Biochemist: The target is the TRAM domain of ribosomal protein uS12 methylthiotransferase RimO from Protochlamydia amoebophila: KKMIGKKIAVVVEGYHPETELLMIGRHTGQCPDIDGQVLINDGRKVKAFGEIYTVEITDVADYDLVGHVI

The starting antibody Fv, each chain numbered sequentially, is: VH: QVQLVQSGGEVKKPGASVKVSCKASGYTDTGSYTSWVRQAPGQGLEWMGWILDYFPHAKYAQKVQGRVSMTIDTHTSTANMELRSLRSDDTAVYYCAKADLLIFTLSDYEDSYVWGQGTTVTVSS VL: DVVMTQSPLSLPVTLGQPASISCRSSQSLLNVLGKYLLSWFQQRPGQSPRRLIYKASNRASGVPDRFSGSGSGTDFTLKISRVEAEDVGVYYCMQDAKSSPTFGGGTKVEIK

Folding the sequences together gives this model.
């Protein structure tokens, strides 16, 4: 919840295994207390997987961050 | 408000192909995807597949896997579904539906889910 | 794939009386964000479907308040508090929480 509104660097890795409508990524170490995935619910600016994007965090669900690429 | 207008009905012979188009008008400021759903006469709704509106990724129902292709032209906001090697049991009304990806949020924002008017495809010899 | 089972298949109802439609899924519809991605659609005769309920219990914009959805886990219900003539049609539940989206078989609501 303290992460909501923050803009962090995320490597966008692919699709979520539960639903391919979501993209997933991993933060680059800016959030040492968060071990979960970064869930991306708006990937319109993603051009390729394996690249770093700035993600604005909009929600926190247990250990996962949720956001969109800016 | 998004509105979806589909191409007109078609009559095809077995073995042919059909392409149904779905043009979106209006705009949402969110990511979205387009589903294709068909309904045989007197039957229920059957999901055929979806395609992301902004990334080249689609998923198809097992029953039509290998015979269906879905594309999106982001410049014209037009989705296309092509079904090949038609059989008589492919006779149905084919719908497109457009949904936004805000279904994946903790907010109470209402996500959009809008249907086209349907396209009747009749497969007969 | 998640199997969606609706009951009843046919629901004759008297005008002004309540109606209740059940939808059961073969696995939980709780998604990664803790939401139940279960929708209810209405299809009037000769028309395209329209969404009545989203995320199990939220009424879509423009849907009369006589429609309500409830449920969790694998069991979901659509209720119409007082059936009107315009409510005739087929009602479908649909999930897009897991794998490929799937629809229930439909419940035909008729006035008896």

Every structure and binding outcome here is a computed prediction, not a measurement.

VH Leu52 rests against target Leu21. Does L52F improve binding?

Structural biologist: No, predicted binding declines. Phe52 also reaches target Glu20, but the salt bridge from VH Asp29 to target Arg44 goes. The ring may crowd its neighbours.

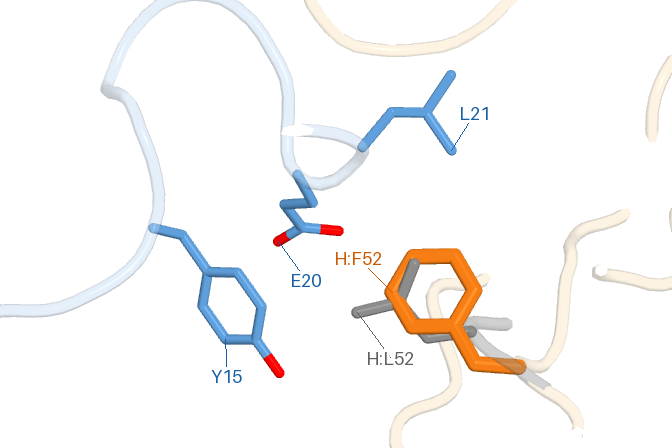
VH L52F near target Tyr15, Glu20 and Leu21, with the old side chain gray, the new orange and the target blue. The close-ups each come from a single predicted structure, whose polar contacts are dashed; the discussion ignores those that don't recur across predictions.

Biochemist: VL Leu33 grazes target Leu39, Ala61 and Val66. Does L33I bind more or less avidly than the incumbent?

Structural biologist: About equally, as modelled. Ile33 settles against Ala61; either isomer seems to suit this hydrophobic patch.

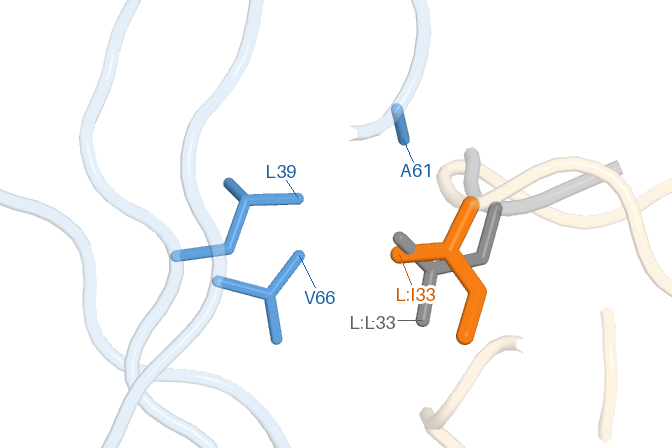
VL L33I near target Leu39, Ala61 and Val66.

Biochemist: VH Gly31 only brushes target Asp42 and Arg44. Would G31A bind more weakly or more strongly?

Structural biologist: More strongly, by prediction, so it becomes the incumbent. Ala31 nestles against both, its methyl probably filling a small gap.

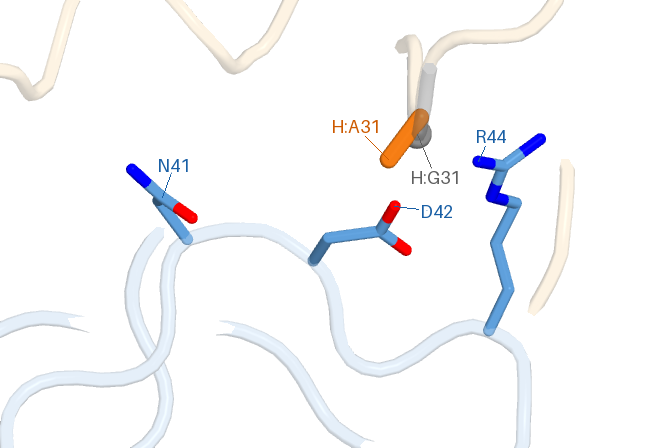
VH G31A near target Asn41, Asp42 and Arg44.

Biochemist: VH Tyr54 lies against target Gly43 and Arg44. True or false: Y54L favors binding.

Structural biologist: False; it is predicted to disfavor it. Leu54 keeps only Arg44, whose hydrogen bond with the VH Asp29 backbone disappears. A flat ring probably covers this loop better.

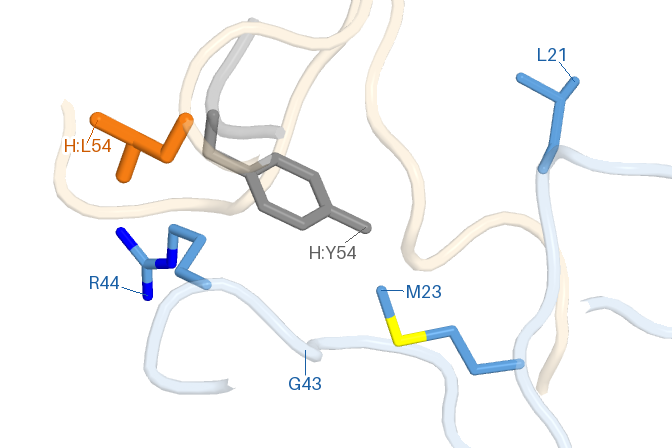
VH Y54L near target Leu21, Met23, Gly43 and Arg44.

Biochemist: VH Leu102 skims target Asn41, and VH Thr105 hydrogen-bonds to target Asp59. Should L102Y+T105K go into affinity maturation?

Structural biologist: No, the pair seems to undermine computed binding. Tyr102 hardly meets target Asp42, and Lys105 brushes Asn41 without pairing with Asp59. The hydrogen bonds to Asp59 and from the VH Phe104 backbone to Asn41 vanish, plausibly explaining the decline.

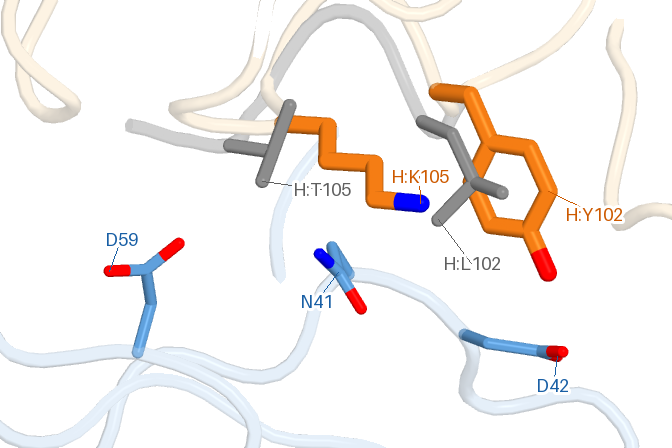
VH L102Y+T105K near target Asn41, Asp42 and Asp59.

Biochemist: VH Leu101 contacts target Leu21. Is L101Q an improvement?

Structural biologist: No, a predicted step backward. Gln101 keeps that contact and hydrogen-bonds to Leu21's backbone, but that may not repay the cost of burying a polar amide.

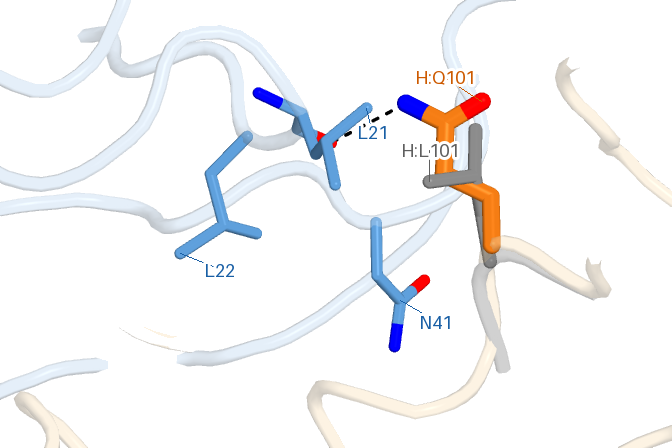
VH L101Q near target Leu21, Leu22 and Asn41.

Biochemist: In the incumbent, VH Leu52 lightly touches target Tyr15, Glu20 and Leu21. Does L52P improve binding?

Structural biologist: No, predicted binding falls sharply. Pro52 makes no lasting contact, and VH His57 loses target Glu20. Proline may distort CDR-H2; with phenylalanine also worse, leucine's shape seems to matter.

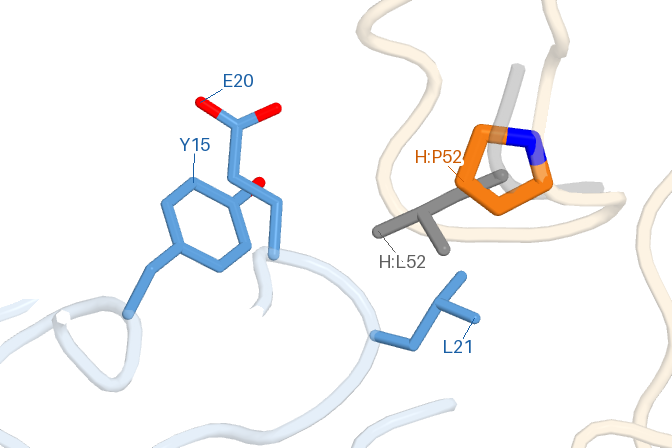
VH L52P near target Tyr15, Glu20 and Leu21.

Biochemist: VH Ala99 and Ile103 have no stable target contact. Does A99G+I103R bind more or less avidly?

Structural biologist: More avidly in the model, and both substitutions are kept. Gly99 stays clear, Arg103 just grazes target Leu21, and VH Leu52 closes onto Leu21. CDR-H3 may settle differently, but the contacts explain little, and neither substitution can take sole credit.

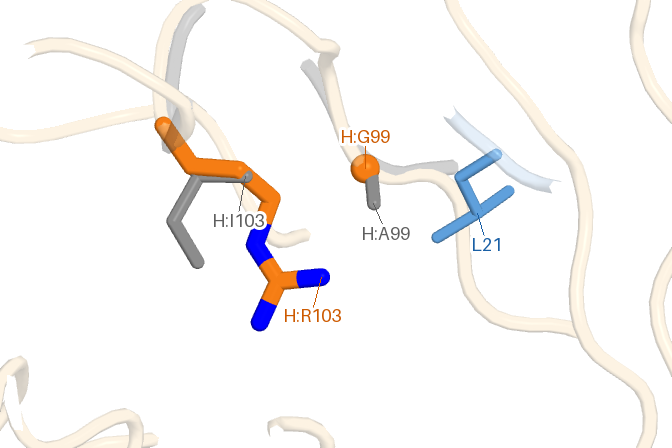
VH A99G+I103R near target Leu21.

Biochemist: VH Phe104 sits against target Thr19, Leu21 and Leu22, its backbone hydrogen-bonded to target Asn41. Would F104W be weaker or stronger?

Structural biologist: Probably neither; the predictions are roughly equal, so Phe104 stays. Trp104 preserves all those contacts, suggesting room for a larger ring but no reward.

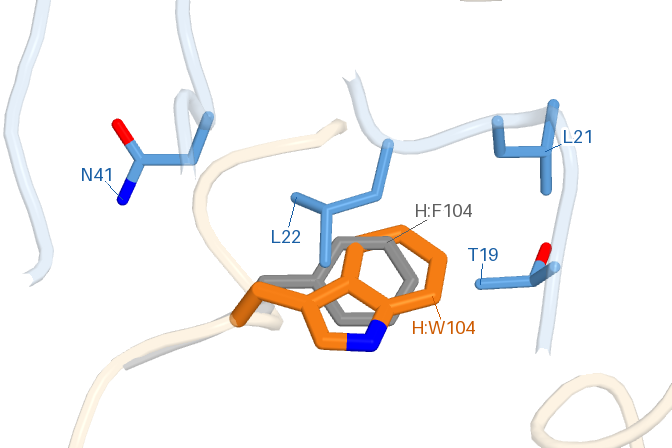
VH F104W near target Thr19, Leu21, Leu22 and Asn41.

Biochemist: VH Leu101 still rests on target Leu21. True or false: L101F favors binding.

Structural biologist: False; computed binding is much worse. Phe101 touches Leu21 and target Asn41, but VH Leu52 leaves Leu21 and VH Thr105 loses target Asp59. Given the glutamine result, this site apparently needs both hydrophobicity and modest size.

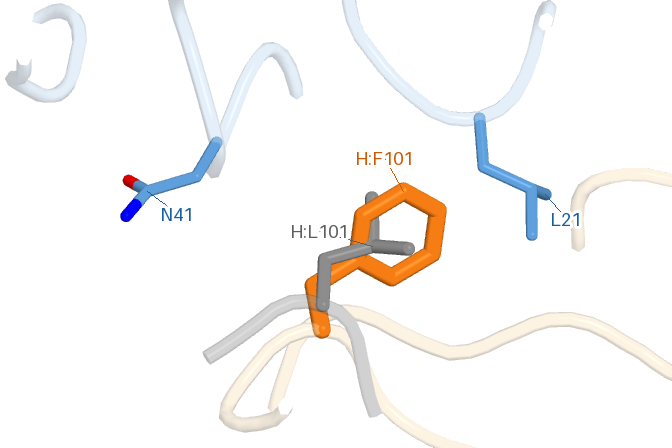
VH L101F near target Leu21 and Asn41.

Biochemist: VH Phe55 covers target Tyr15, Met23, Val46 and Phe49, while VH Asp108 has no persistent contact. Should F55K+D108N go into maturation?

Structural biologist: It is optional; predicted binding is about unchanged, and the incumbent stays. Asn108 remains clear. Lys55 keeps Met23 and hydrogen-bonds to Val46's backbone, perhaps offsetting the lost aromatic packing.

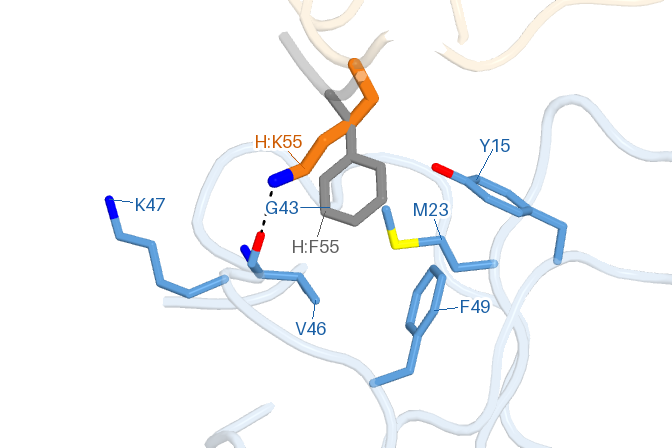
VH F55K near target Tyr15, Met23, Gly43, Val46, Lys47 and Phe49.

Biochemist: VH Ala31 leans on target Asp42 and Arg44, and VH Phe55 covers that same patch around target Met23. Is A31S+F55K an improvement?

Structural biologist: No, the model puts it behind. Lys55 behaves as before. Ser31 keeps Asp42 and hydrogen-bonds to target Asn41's backbone, but loses Arg44. That casts suspicion on serine, though the previous step also included D108N, so the comparison is imperfect.

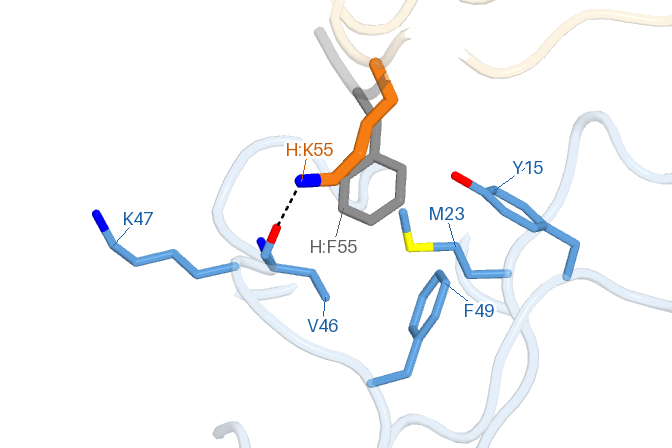
VH F55K near target Tyr15, Met23, Val46, Lys47 and Phe49.

Biochemist: VL Pro101 has no consistent target contact. Does P101F improve binding?

Structural biologist: Yes, predicted binding improves, giving a new incumbent. VL Phe101 reaches target Leu21, and VL Ser99 gains a hydrogen bond to target Glu20's backbone. The ring probably buries Leu21 further from the VL side.

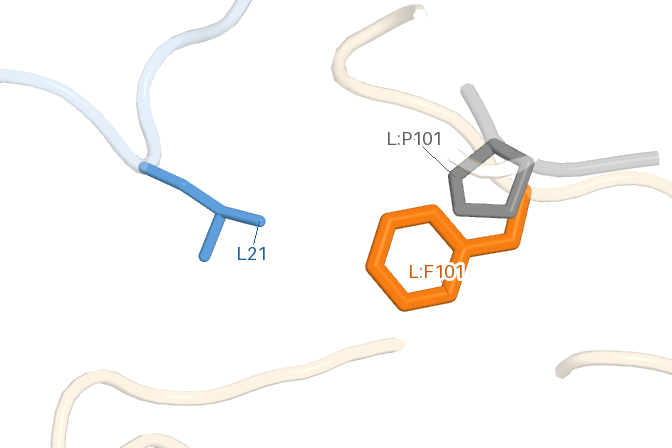
VL P101F near target Leu21.

Biochemist: VH Asp29 holds target Arg44 by a salt bridge and a backbone hydrogen bond, and VH Leu101 meets target Leu21. Does D29T+L101Y bind more or less avidly?

Structural biologist: Less avidly, by prediction. Thr29 retains only the backbone bond. Tyr101 leaves Leu21 for target Asn41 and Asp42, and VH Ala31 loses its packing. Either the missing charge or the bulky ring could be responsible.

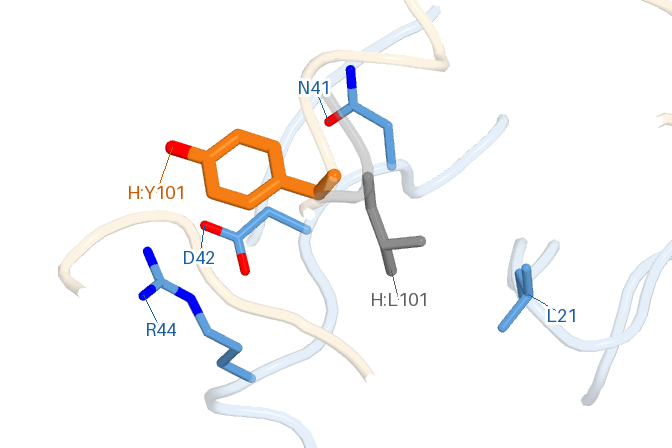
VH L101Y near target Leu21, Asn41, Asp42 and Arg44.

Biochemist: VH Tyr109 makes no regular contact, and VL Ala97 skims target Glu18 and Thr19. Would VH Y109R + VL A97L be weaker or stronger?

Structural biologist: Roughly equal in the model, so neither is kept. Arg109 stays clear. Leu97 presses against Glu18, but VH Leu101 loses target Leu21, possibly cancelling any gain.

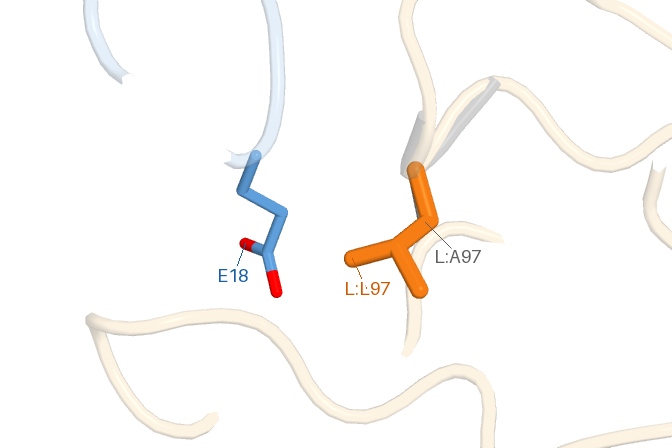
VL A97L near target Glu18.

Biochemist: VH His57 touches target Tyr15 and Glu20, hydrogen-bonding to the latter. True or false: H57K favors binding.

Structural biologist: False; computed binding is essentially unaffected, and His57 stays. Lys57 keeps both contacts and forms a salt bridge with Glu20, as does VH Lys59. Competition from water may limit what those charge pairs add.

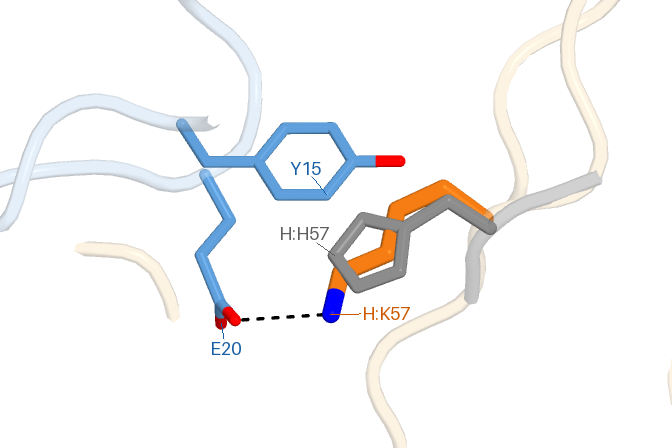
VH H57K near target Tyr15 and Glu20.

Biochemist: VH Tyr33 lies against target Leu21. Should Y33T go into maturation?

Structural biologist: No, it seems to undermine predicted binding. Thr33 scarcely reaches Leu21, VH Leu52 loses it too, and VH His57's hydrogen bond to target Glu20 breaks. The ring probably forms one wall of the pocket.

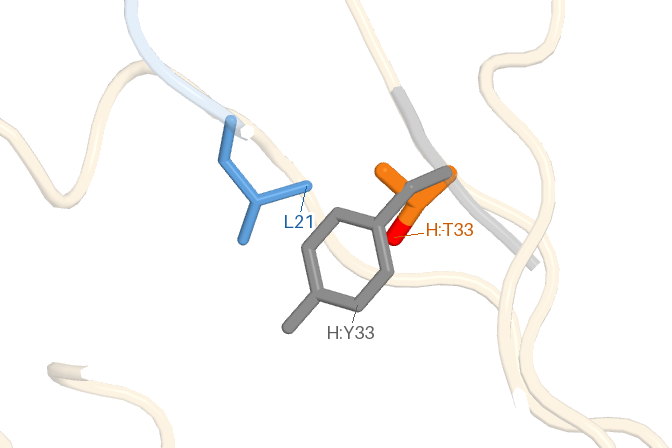
VH Y33T near target Leu21.

Biochemist: Which design comes out best overall?

Structural biologist: The one carrying VH G31A+A99G+I103R and VL P101F, predicted to bind far better than the start, with a confidently modelled interface: VH: QVQLVQSGGEVKKPGASVKVSCKASGYTDTASYTSWVRQAPGQGLEWMGWILDYFPHAKYAQKVQGRVSMTIDTHTSTANMELRSLRSDDTAVYYCAKGDLLRFTLSDYEDSYVWGQGTTVTVSS VL: DVVMTQSPLSLPVTLGQPASISCRSSQSLLNVLGKYLLSWFQQRPGQSPRRLIYKASNRASGVPDRFSGSGSGTDFTLKISRVEAEDVGVYYCMQDAKSSFTFGGGTKVEIK

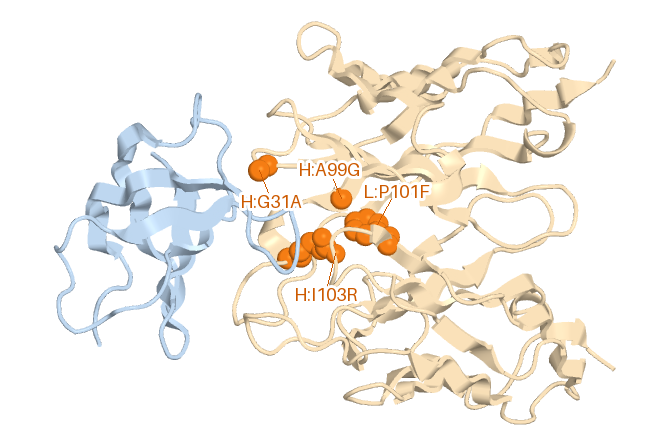
The final complex, with the target pale blue, the binder pale orange and side chains that differ from the start as orange spheres.

Biochemist: What does this target want from a binder?

Structural biologist: Above all, the predictions favor a snug hydrophobic pocket around target Leu21: aromatics at VH 33, 50 and 104 and VL 101, with leucines at VH 52 and 101. Beside target Arg44 they favor VH Ala31 and Tyr54, with Asp29 supplying a salt bridge. Target Glu20 accepts histidine or lysine at VH 57, and VH Thr105 hydrogen-bonds to target Asp59. VH Phe55, VH Leu106 and VL Leu33 cover outlying hydrophobic patches, while VH Gly99 and Arg103 are supported only as a pair.

They disfavor phenylalanine or proline at VH 52, aromatic or polar replacements at VH 101, and removing the rings at VH 33 or 54. An added hydrogen bond or salt bridge need not improve predicted binding; close fit seems to matter more.